Fitting a nanobody to a probable CcdB toxin

How does a binder cover a surface where greasy side chains, charges and exposed backbone lie side by side? Burying the nonpolar parts is favorable, but any polar group buried with them needs a partner to replace the water it loses. The target posing this problem is a probable CcdB toxin from Betaproteobacteria, and the binder is a nanobody.

Target sequence: MCTLSIPRPGEVVKAWMPETEEVCSPGRKFRPVFVVATDDRNGRTEVLCVYGTSQHIDRIGRGEFVVSCSDLPLEKPTKFSFRKMFWLPLDKTYFTDYEQQVSFGNLPVKYRRMLAFAAKEAGLG

Starting nanobody: EVQLVESGGGLVQPGGSLRLSCTTSTSLSSFLITGWYRQAPGKQRELVASIAFNGKKNYADSMKGRFTISRDNARNTVFLEMNNLTTEDTAVYYCNALIFLSPGNTEKYWGQGTQVTVSS

All structures and binding verdicts here come from computation, not experiment. Residues are numbered sequentially along each chain, without an antibody numbering scheme. Mutations are always in the nanobody, and each variant is made from and compared with the current lead, initially the starting design.

What does N54F+L98F do to the starting design? Predicted affinity falls sharply. Originally, Asn54 in CDR2 hydrogen-bonds to target Glu21, and Leu98 in CDR3 rests against target Trp87. Phenylalanine cannot make that hydrogen bond and is bulkier than leucine, but the variant yields no reliable binding geometry, so the cause remains open.

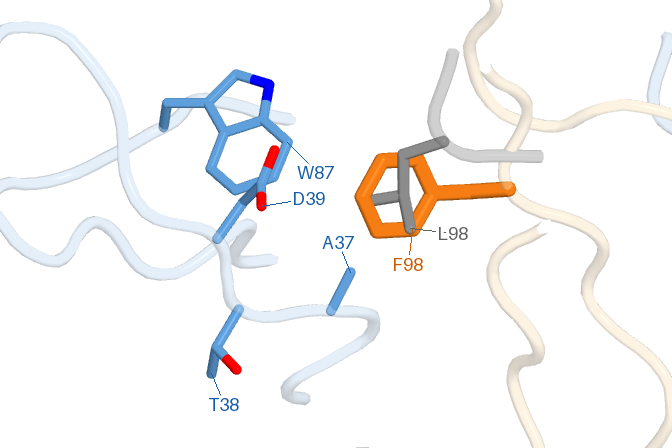
L98F near target Asp39 and Trp87, with the old side chain gray, the new one orange and target residues blue. The close-ups each come from a single predicted structure, whose polar contacts are dashed; only those that persist from model to model count as bonds in the text.

How does A52L+F100W fare? It is a poorer predicted binder. In CDR3, Trp100 keeps phenylalanine's contacts with target Val36, Ala119 and Leu124, and trades Gly125 for Phe82. In CDR2, Leu52 only grazes the target, as alanine did. Elsewhere, binder Ile33 and Leu47 lose contact with target Arg41 and Asn42, and the Asn54 hydrogen bond disappears, which may outweigh the gains.

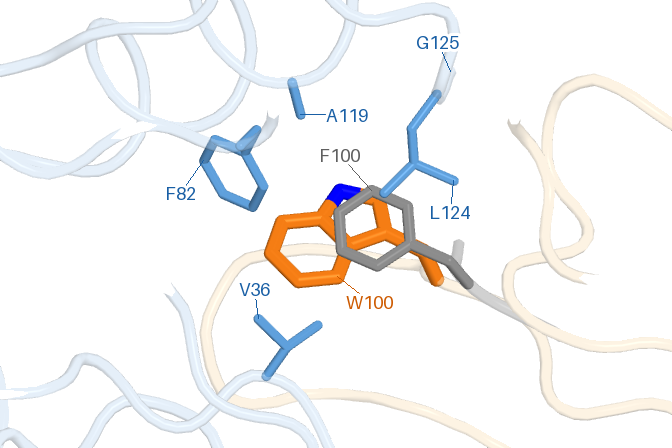
F100W among target Val36, Phe82, Ala119, Leu124 and Gly125.

What about S29Q+F53V+T106I? Predicted affinity holds about level, and the starting design stays. Position 29 in CDR1 remains peripheral. Valine at 53 in CDR2 gives up phenylalanine's packing against target Leu48 and Met85, while Ile106 in CDR3 settles onto target Val36 and Ala37. Loss and gain may cancel.

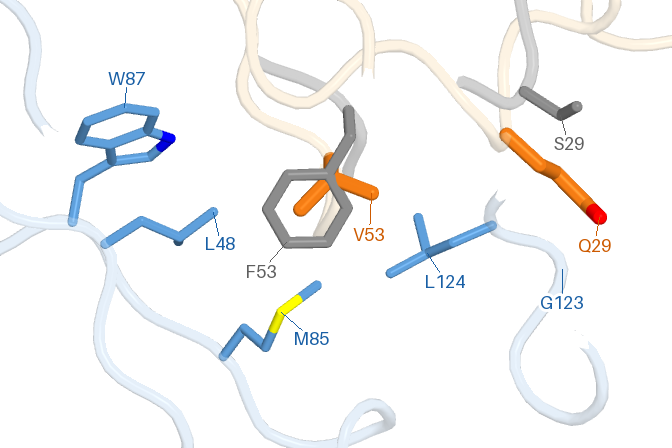
F53V and S29Q with target Leu48, Met85, Gly123 and Leu124.

What happens with I33N+A52L+F100W? Predicted affinity rises, and this becomes the current lead. Only I33N, in CDR1, separates it from the earlier double mutant, so that mutation makes the difference in this background. Isoleucine lay against target Arg41 and Trp87, whereas asparagine both touches Trp87 and hydrogen-bonds to it. A small polar group seems to seat the nanobody better here. Leu52 now reaches target Leu48, and Trp100 again meets target Phe82.

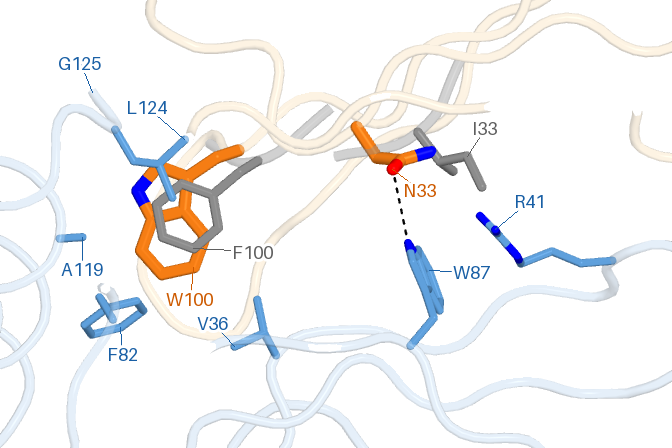
F100W and I33N with target Val36, Arg41, Phe82, Trp87 and Leu124.

Where does N33Y+W100F take the current lead? The result is a much poorer predicted binder. Tyr33 still touches target Trp87, but its hydrogen bond moves to target Asp39. Phe100 retains Val36 and picks up Leu115 on the target, while losing Phe82, Ala119 and Leu124. Binder Leu98 also leaves Trp87, suggesting that the changed ring sizes shift the whole fit.

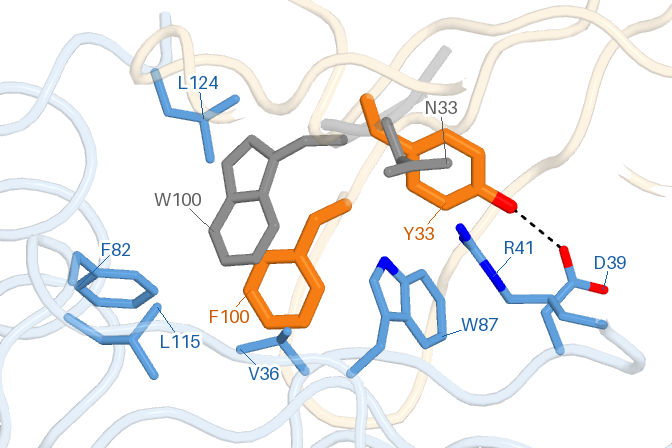
W100F and N33Y with target Val36, Asp39, Phe82, Trp87 and Leu115.

What is the effect of F31M+N58L+T106I? Predicted affinity is essentially unchanged, so none is kept. Position 31 in CDR1 goes from a glancing contact to no lasting one. Leu58 in CDR2 and Ile106 add packing against target Trp87 and Ala37, respectively, but binder Leu47 loses target Arg41. Extra nonpolar contact brings no net reward here.

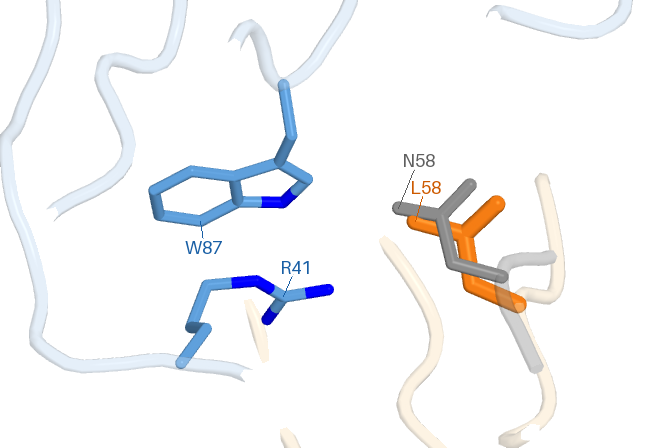
N58L beside target Arg41 and Trp87.

How does F53E+K56R compare? Predicted affinity drops steeply. In CDR2, Arg56 reproduces lysine's backbone hydrogen bond to target Glu21 and its contact with Phe86. Glu53, however, keeps only Leu124 from the target patch of Met85, Ala122, Gly123 and Leu124 that phenylalanine covered. A carboxylate on this nonpolar surface is the likelier culprit.

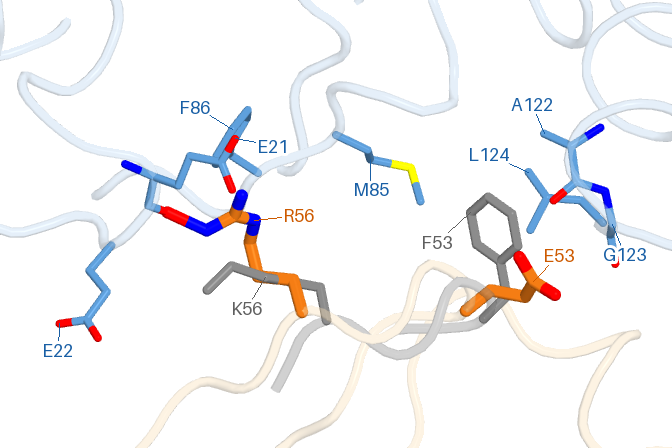
F53E and K56R with target Glu21, Met85, Phe86 and Leu124.

What follows from P103L+G104D, both in CDR3? This is a better predicted binder and takes over as the current lead. Proline lay against target Arg112, Leu115 and Ala116, while leucine reaches Leu107 and Val109. Binder Trp100 now covers Leu115 and Ala116, and binder Ser102 meets Arg112. Asp104, like glycine, hardly engages the target. Together the mutations appear to let the loop cover more hydrophobic surface.

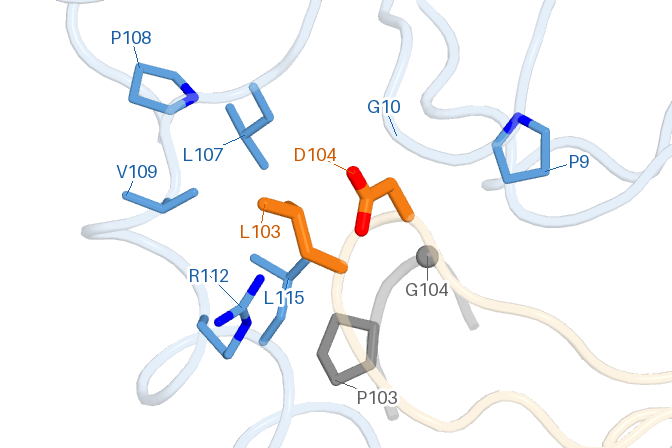
P103L and G104D with target Pro9, Leu107, Val109, Arg112 and Leu115.

How does CDR1 respond to S30A+L32H? Predicted affinity falls a long way. Position 30 stays marginal, but Leu32 had nestled among target Val36, Leu48 and Met85. Histidine exchanges the last two for Leu124, and binder Trp100 loses part of its footprint. A polar ring probably fits this greasy spot badly.

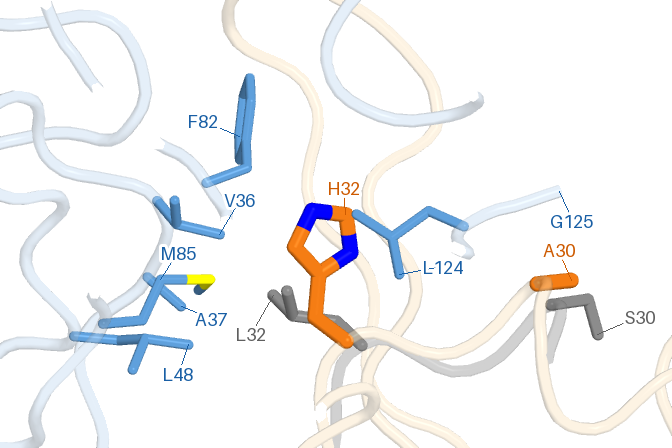
L32H and S30A with target Val36, Leu48, Met85, Leu124 and Gly125.

What comes of F31L+N54R? Predicted affinity rises, and both mutations enter the current lead. Leu31 merely brushes target Leu124, as phenylalanine did. Asn54 had little contact by this stage, whereas arginine lies along target Arg83 and hydrogen-bonds to the backbone of Ala122. Its reach plausibly outweighs the repulsion between two positive charges, although it is not tested alone.

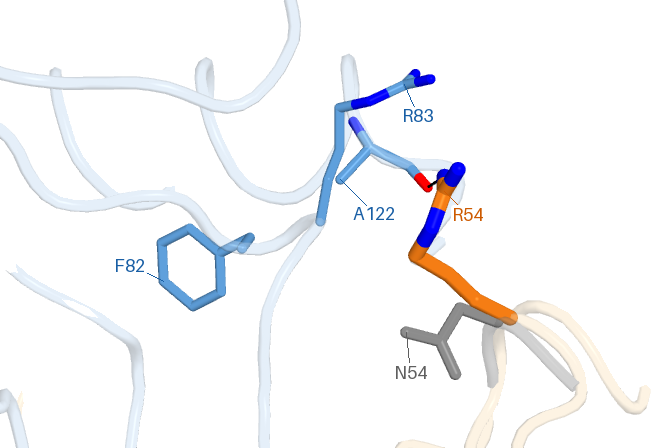
N54R beside target Phe82, Arg83 and Ala122.

What does S30G+D104N change? Predicted affinity stays about the same, and the current lead stands. Before and after, position 30 only skims target Leu124 and Gly125, and position 104 only skims Pro9 and Gly10. Neither the hydroxyl nor the negative charge appears important.

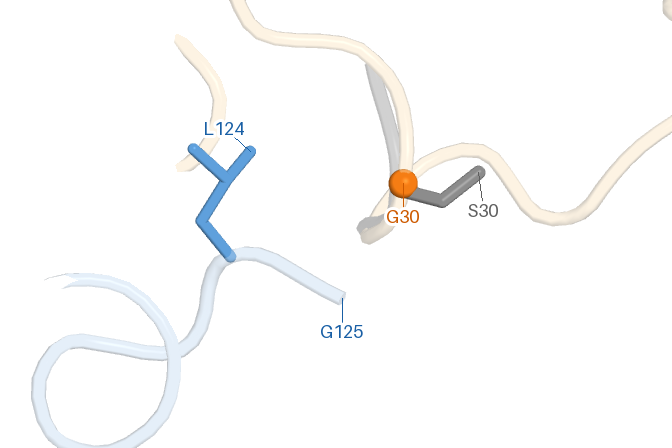
S30G near target Leu124 and Gly125.

What does W100F+T106V do in CDR3? The variant is a poorer predicted binder. The smaller ring at 100 loses target Phe82, Leu115 and Ala116. Val106 touches target Val36 and Ala37 but lacks the hydroxyl that suited threonine's hydrogen bond to the Val36 backbone. Either loss could contribute.

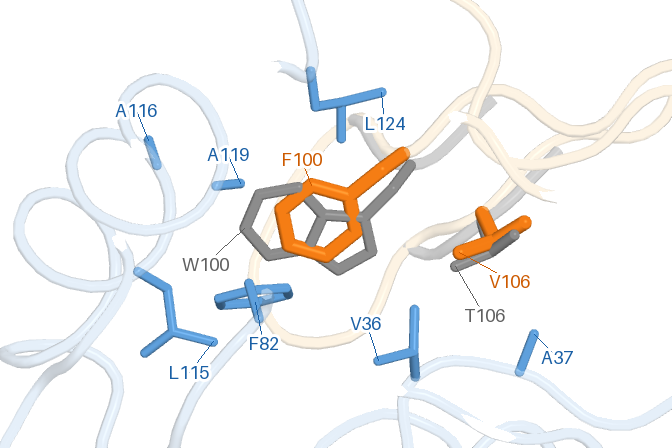
W100F and T106V with target Val36, Ala37, Phe82, Leu115 and Ala116.

How does L52A+F53Y turn out? Predicted affinity is far lower. Ala52 no longer reaches target Leu48. Tyr53 gains a hydrogen bond to the backbone of target Phe82 but loses Ala122, and binder Ser29 loses its backbone bond to target Gly125. The new bond evidently does not compensate for what looks like a loosened fit.

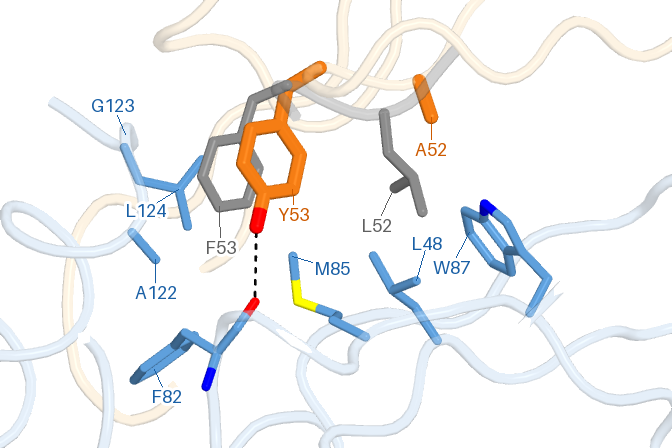
F53Y and L52A with target Leu48, Phe82, Met85 and Ala122.

And F53Q+N58D+D104L? Predicted affinity falls. Asp58, at a previously marginal position, forms a salt bridge with target Arg41, while Leu104 stays peripheral. Gln53 gives up target Met85 and Gly123 and bonds to the Ala122 backbone, as binder Arg54 loses its own bond there. A polar side chain at 53 again looks costly, though the mutations cannot be separated.

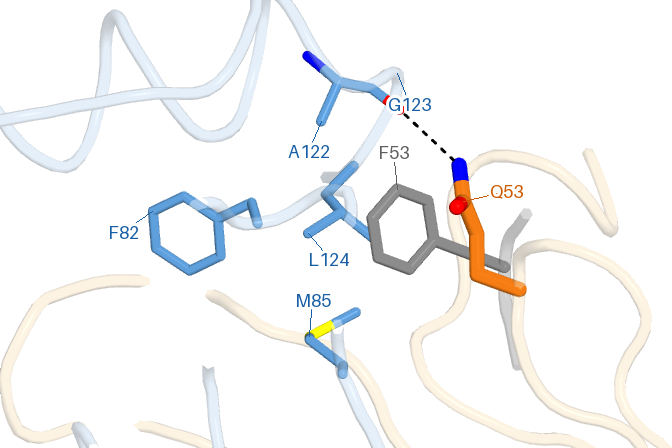
F53Q with target Met85, Ala122, Gly123 and Leu124.

What results from S102D+D104Y in CDR3? Predicted affinity hardly moves, and neither mutation is kept. Asp102 adds a salt bridge to serine's contact with target Arg112. Tyr104 goes beyond aspartate's glancing contact, lying against target Gly10 and Asn106 and hydrogen-bonding to the backbone of Leu107 and Val109. The contacts do not explain why this brings no gain.

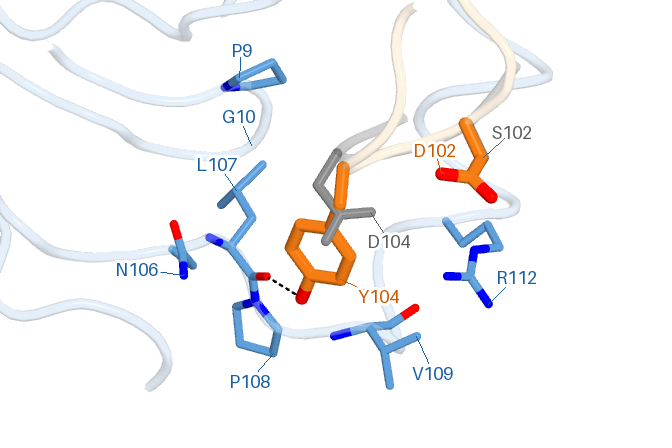
D104Y and S102D with target Gly10, Asn106, Leu107, Val109 and Arg112.

The best design overall carries F31L+I33N+A52L+N54R+F100W+P103L+G104D. It is a far better predicted binder than the start, with a confidently modelled interface.

Final nanobody: EVQLVESGGGLVQPGGSLRLSCTTSTSLSSLLNTGWYRQAPGKQRELVASILFRGKKNYADSMKGRFTISRDNARNTVFLEMNNLTTEDTAVYYCNALIWLSLDNTEKYWGQGTQVTVSS

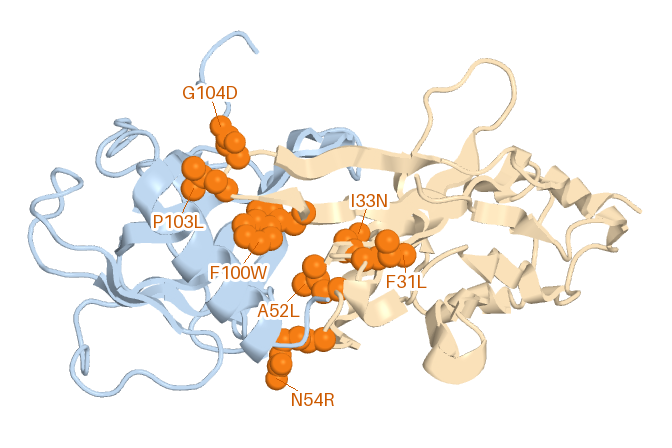
The final complex, with the target pale blue, the binder pale orange and side chains that differ from the start as orange spheres.

What, then, does this target want? The predictions favor a hydrophobic core. Binder Trp100 spans target Val36, Phe82, Leu115, Ala116, Ala119 and Leu124, although tryptophan pays off only in combination with other mutations. Binder Leu32, Leu52 and Phe53 cover the neighboring surface around target Leu48 and Met85, binder Leu98 meets target Trp87, and binder Leu103 extends to target Leu107 and Val109.

Around that core, the predictions favor well-placed polar groups: a small amide at binder position 33 for target Trp87, and probably a long arginine at 54 for the backbone of target Ala122. The final model also retains a salt bridge from binder Lys108 to target Asp39 and hydrogen bonds from binder Lys56 and Thr106 to the target backbone. Binder positions 30, 31 and 104 appear tolerant.

The predictions disfavor variants that put polar groups at binder positions 32 or 53, or that shrink 52 or 100 once the core is established. An added salt bridge or hydrogen bond does not guarantee higher predicted affinity, especially when nonpolar packing is given up alongside it.